Minibinder mutations against a Burkholderia killing trait domain-containing protein

Target sequence: MSITNAQIQGIAAPRPLVEALEALNSSTLTADAIAQLQVSTEEKNAMLAVLNSTATRVGINSMSISLPVKSVLLAIAGV

Starting binder, 70 residues: PKISKAALKDLGVDADSVDLDDDKRDSFANNIEIYMKGLKDEDPAAFKKYKAILEKYPDEFSEVLKEINA

Computed backbone of the complex, before any changes:
């Protein structure tokens, strides 16, 4: 298993982002829900890339998002 | 281990929007370690960049630095 929601809950990120990452990991997050989040555009774009199965390690690592969020997104995506 | 607001900011975290307790601090350090180990071979430039950041706060990241330098 790549990552659990308990592990996601423990990262240093705002609660709305943590809850969105948990939903993404549980395959319940939709693109419309991502668009409604009060998070940065780069965080939304990163979550969309994971949702759409287009995320790459280099692509995520190059984004202006926090290291903990990068770590979780890569774990969810399995890349 | 206490993670300072300066360290959080250097890692891209808005320290004013997060509340780290002891369990979250342990998870945070472990997440950094795993991420850094994945970078070492795949993106050496990013590895060097983040390692330099961690070295600014050695008391906070001593175990992470030990593990990624092994």

The target is a killing trait domain-containing protein from Burkholderia, possibly just one domain of it. The site has two parts. One runs from helical Q9 and G10 into a loop of I11, A12, A13 and P14. The other includes R57, N61, L67, P68, K70, S71 and L74 on helices, with I65 and S66 in a loop.

The starting binder covers the first part with a loop (V13, S17, V18, L20) and with S27 and F28 of helix 2. Its L11, I32, Y35 and Y50 gather around target L67, and its E42 reaches target R57. All structures and outcomes here come from computation, and none has been measured in an experiment. Each trial is compared with the baseline, meaning the best design up to that point.

Trial 1. The mutation is S to N at position 27 in binder helix 2, where the serine rests against target G10. Computed binding is essentially unchanged, so the baseline stays. The asparagine lies against G10 too, and binder N31 picks up a hydrogen bond involving the backbone with target S71. In this setting, one small polar residue seems to serve about as well as the other.

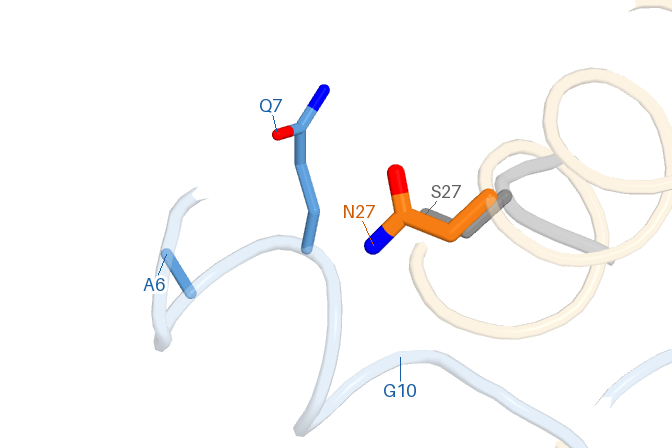
S to N at binder position 27 near target A6, Q7 and G10, with the old side chain gray, the new one orange and target residues blue. Throughout, dashed lines are the polar contacts of just the one model drawn; a bond that most other predictions lack is treated as absent in the text.

Trial 2. Two mutations go into helix 2: S to M at position 27, next to target G10, and I to Q at position 32, which packs against target L67. The pair underperforms in silico and is dropped. The model cannot place this variant with confidence, so there are no new contacts to read. Glutamine puts a polar amide against a greasy leucine, and methionine may be too long for the space by G10, but either or both could be responsible.

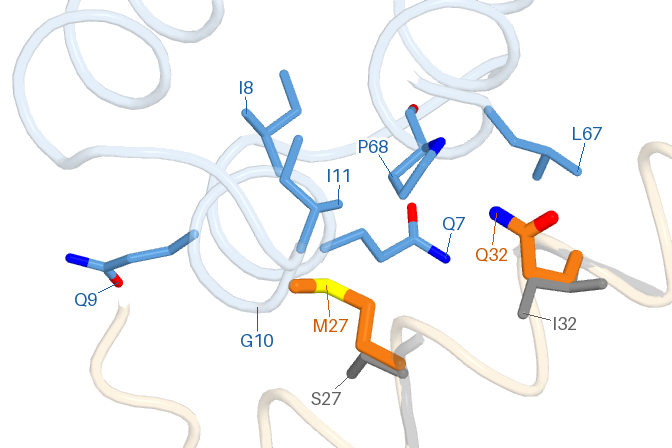
S to M at position 27 and I to Q at position 32, laid onto the earlier design's pose, with target Q7 through I11, L67 and P68.

Trial 3. Next is I to V at position 32 alone, shortening the side chain that meets target L67. The variant is predicted to bind more tightly and becomes the baseline. Valine still packs against L67, while binder S27 eases away from target G10. Valine keeps isoleucine's hydrophobic, beta-branched shape with one carbon fewer, which may let the helix settle more comfortably against the leucine.

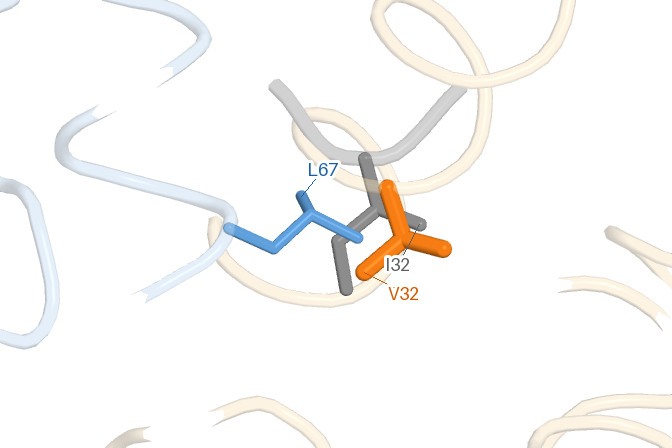
I to V at binder position 32, beside target L67.

Trial 4. This trial makes E to I at position 42 in helix 2, where the glutamate lies against target R57. Computed binding goes down, and E42 stays. No reliable pose emerges for the variant. A likely reason is that an acidic side chain complements the positive arginine, whereas isoleucine offers it neither charge nor hydrogen bonding.

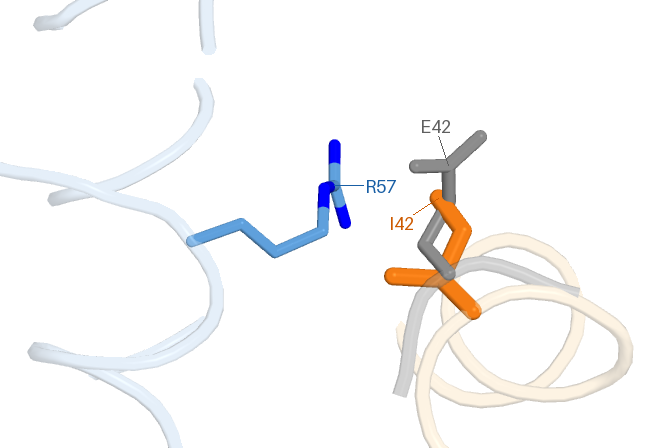
E to I at binder position 42, beside target R57.

Trial 5. The mutation is Y to D at position 50 in helix 3. The tyrosine both packs against target L67 and hydrogen bonds to target K70. The variant is predicted to bind much more weakly and is set aside. Its placement on the target is uncertain. Aspartate might look like a good partner for a lysine, but it probably lacks the reach and has no ring to cover L67.

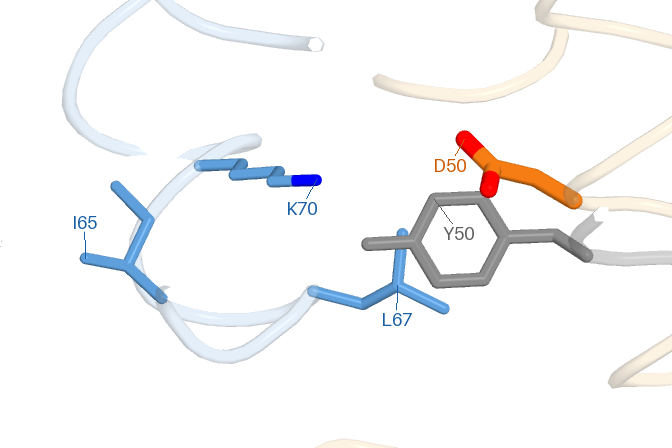
Y to D at binder position 50, with target I65, L67 and K70.

Trial 6. Back in helix 2, the mutation is V to L at position 32, where valine contacts target L67. It is predicted to be very harmful, so valine remains. The model finds no convincing bound arrangement. Leucine has the same atoms as the starting isoleucine but branches farther from the backbone, which suggests that this spot is selective about shape as well as hydrophobicity.

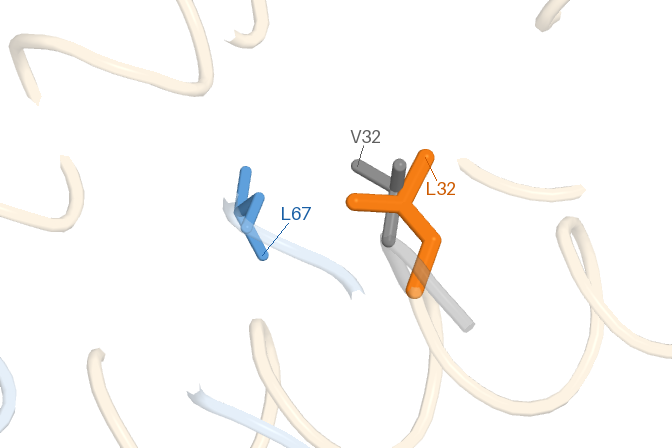
V to L at binder position 32, beside target L67.

Trial 7. S to N at position 27 is tried again, now with V32 in place and the serine only grazing target G10. This variant outperforms the baseline in silico and replaces it. The asparagine hydrogen bonds to the backbone of G10. Glycine has no side chain to shield its backbone, and the longer amide can plausibly span a gap that serine cannot. The same mutation made no difference in trial 1, so its value appears to depend on the background, perhaps through a small shift caused by V32.

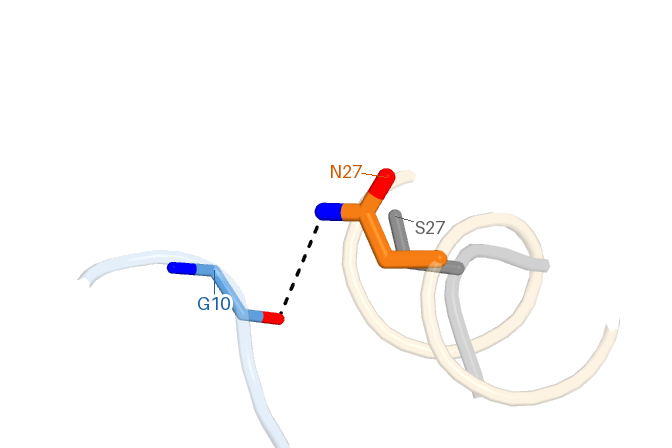
S to N at binder position 27, beside target G10.

Trial 8. This one combines S to H at position 17 in the binder loop with K to E at position 24 in helix 2. The serine brushes target P14, and the lysine lightly touches target Q9, G10 and I11. Computed binding falls sharply, and neither mutation is kept. There is no trustworthy pose to inspect. One mutation adds a ring and the other reverses a charge, and this trial alone cannot separate their effects.

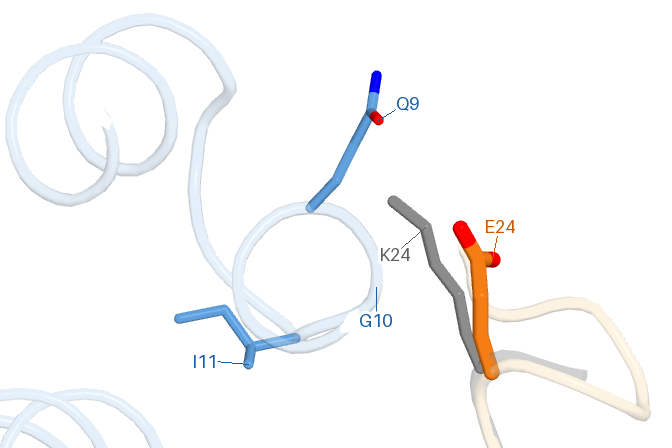
K to E at binder position 24, with target Q9, G10 and I11.

Trial 9. The mutation is Y to K at position 50, again replacing the tyrosine that contacts target L67 and K70. The variant underperforms badly in silico and is discarded. It cannot be positioned with confidence. Lysine brings a positive charge toward K70, but since negative aspartate also does poorly, the simpler inference is that both lack the tyrosine's combination of a packing ring and a hydroxyl.

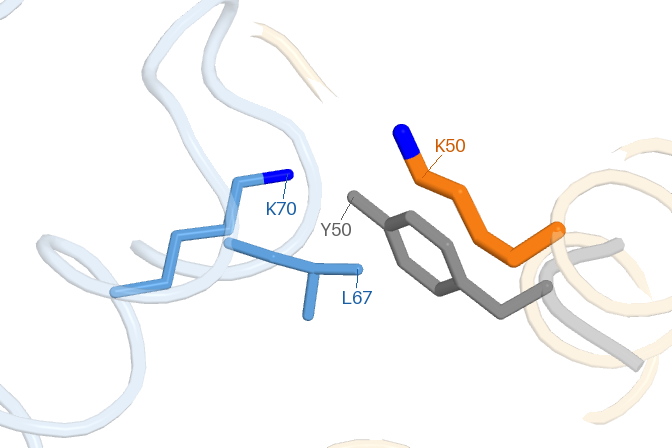
Y to K at binder position 50, with target L67 and K70.

Trial 10. The mutations are A to S at position 6 in binder helix 1 and S to A at position 62 in binder helix 4. Neither original residue has a persistent target contact. Together they are predicted to be harmless but bring no gain, and the baseline stands. The new residues also stay clear of the target, as you would expect for small swaps away from the interface.

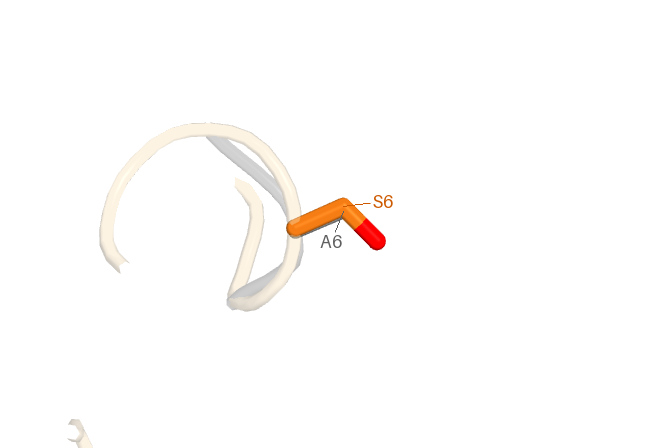
A to S at binder position 6, with no target residue close enough to draw.

Trial 11. Here S to H at position 17 is paired with A to L at position 46 in helix 3. The serine skims target P14, and the alanine packs against target N61. The pair is predicted to be helpful, and both mutations join the baseline. H17 only skims P14 as well, L46 packs against N61, and binder D43 loses a hydrogen bond to N61. The larger leucine may cover N61 more fully, though neither mutation is tested alone and the credit belongs to the pair. H17 is evidently tolerated here, which turns suspicion toward E24 in trial 8.

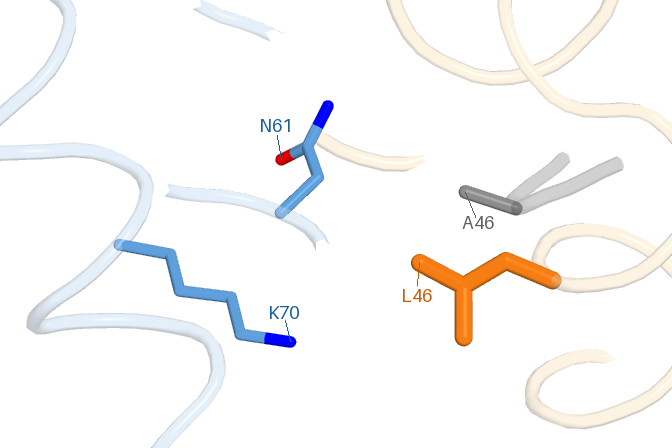
A to L at binder position 46, with target N61 and K70.

Trial 12. The mutation is L to H at position 46, where leucine sits against target N61. Computed binding drops, so leucine is retained. The histidine hydrogen bonds to the N61 backbone and packs against target N61 and S62. Binder D43 also regains its bond to N61 and touches target V58. These added contacts do not explain the loss. Possibly the cost of taking polar groups out of water outweighs what the new bonds return.

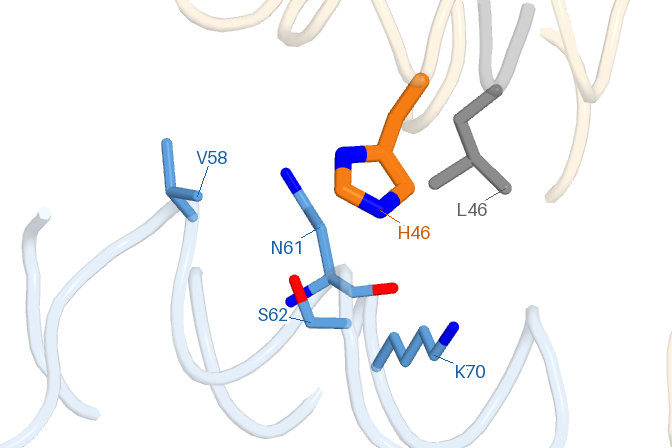
L to H at binder position 46, with target V58, N61, S62 and K70.

Trial 13. Next comes K to L at position 37 in helix 2, a lysine with no lasting target contact. The variant is predicted to bind more tightly and takes over as the baseline. The leucine makes no lasting contact either, so the interface offers no direct explanation. It might stabilize the helix that carries N27, V32 and Y35, or removing a positive charge might help, but both ideas are guesses.

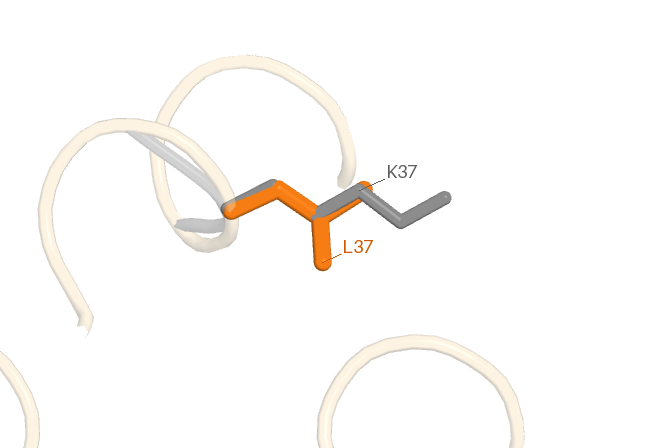
K to L at binder position 37, with no target residue close enough to draw.

Trial 14. The mutations are D to F at position 19 in the binder loop and K to E at position 24. The aspartate has no regular target contact, while the lysine now packs against target G10. Computed binding goes down steeply, and the pair is dropped. F19 lands on target A12, and E24 only grazes target G10 and I11. Binder H17 and F28 gain contact with A12, and binder N31 bonds to target S71. Meanwhile, binder L11, H17 and V18 lose their packing on target L67, P14 and A12 respectively. The interface seems to rearrange at the expense of established contacts.

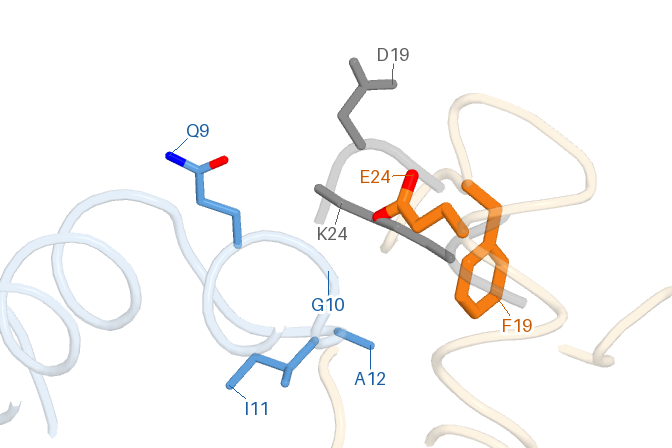
K to E at position 24 and D to F at position 19 of the binder, with target Q9, G10, I11 and A12.

Trial 15. D to F at position 19 is now made alone, replacing the loop aspartate that stays off the target. It is predicted to be strongly harmful, and D19 stays. This time the phenylalanine has no consistent target contact, although binder L20 and F28 gain packing on target A12. The contacts do not account for the drop. Aspartate may help hold the loop in shape, a job a large hydrophobic ring would do poorly.

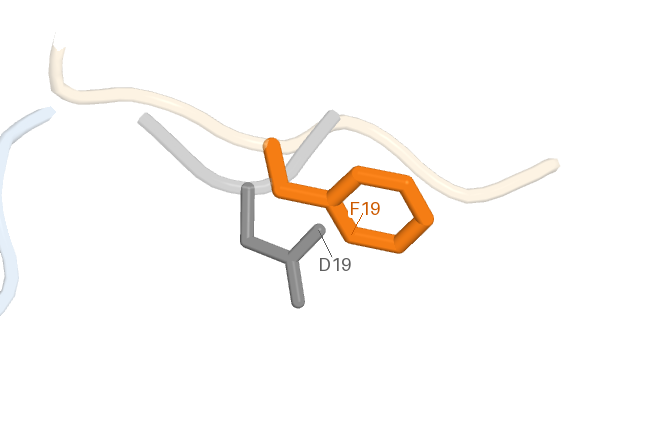
D to F at binder position 19, with no target residue close enough to draw.

Trial 16. The mutation is V to G at position 13 in the binder loop. The valine packs against target A12 and P68, bridging the two parts of the site. The variant is predicted to bind far more weakly and is not carried forward. Glycine makes only glancing contact with target A12 and S66. Binder H17 and V18 lose target P14, and the hydrogen bond from binder N27 moves from the backbone of target G10 to that of target A6. Binder D14 gains a backbone bond with A12 and F28 meets G10, but these apparently cannot make up for a missing hydrophobic anchor and a floppier loop.

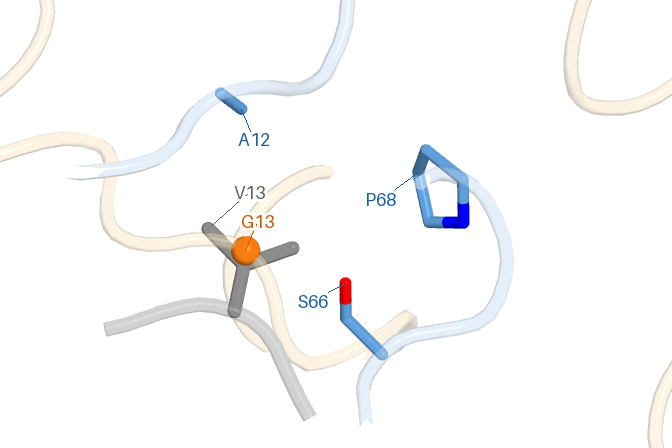
V to G at binder position 13, with target A12, S66 and P68.

Trial 17. K to E at position 24 is made by itself, changing the lysine that lies against target G10. It underperforms by a wide margin in silico, so K24 remains. Glutamate still packs against G10, but binder N27 loses its bond to the G10 backbone and binder V18 loses target P14. Binder L20 and F28 gain contact with target A12, and Y35 with target L74. The charge reversal may disturb the binder's own acid-rich stretch from D19 to D26 and shift its neighbors. It is enough alone to cause a large predicted loss, which fits trials 8 and 14.

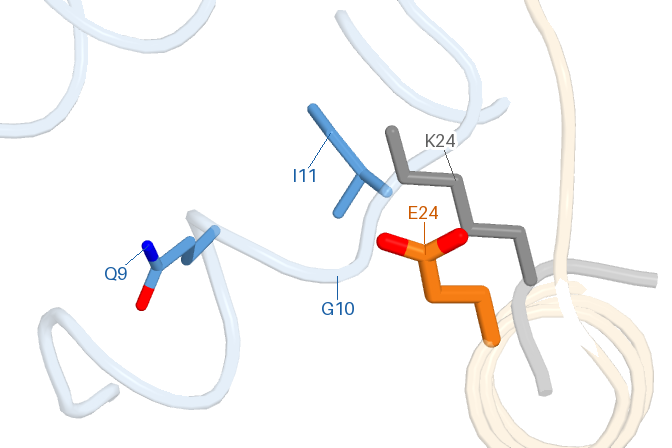
K to E at binder position 24, with target Q9, G10 and I11.

The best design overall is the baseline from trial 13. It carries S to H at position 17, S to N at position 27, I to V at position 32, K to L at position 37 and A to L at position 46. It is predicted to bind much more tightly than the starting binder, and its modelled interface is confident.

Final binder: PKISKAALKDLGVDADHVDLDDDKRDNFANNVEIYMLGLKDEDPALFKKYKAILEKYPDEFSEVLKEINA

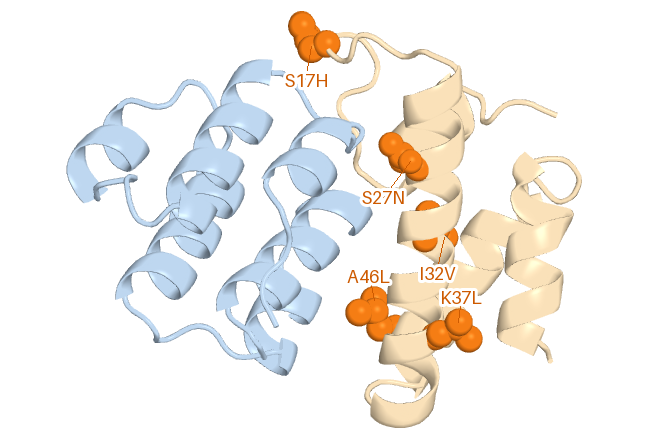
The whole final complex, with the target pale blue, the binder pale orange and the side chains that differ from the start shown as orange spheres.

So what does this target want from a binder? Around target L67, the predictions favor closely fitted hydrophobic packing: a small beta-branched valine at binder position 32 and a tyrosine at 50 that also bonds to target K70. Binder L11 adds packing and a backbone hydrogen bond to L67, F28 covers target P68, and Y35 bonds to target N61 while lying across L67, K70 and S71. Those residues are never mutated, so their roles rest on the model alone.

Along the target's G10 to P14 stretch, the predictions favor a hydrophobic anchor at binder position 13, lysine at 24 and, with V32 present, asparagine at 27 to bond to the G10 backbone. Binder H17 and V18 complete the cover of the target loop. At the other end, they favor glutamate at 42, which forms a salt bridge with target R57 in the final design, and leucine over histidine at 46 against target N61.

The changes the predictions disfavor are leucine at 32, aspartate or lysine at 50, glycine at 13, glutamate at 24, isoleucine at 42, histidine at 46 and phenylalanine at 19. Extra contacts do not guarantee better computed binding, and positions off the interface can matter, as the preferences for D19 and L37 show.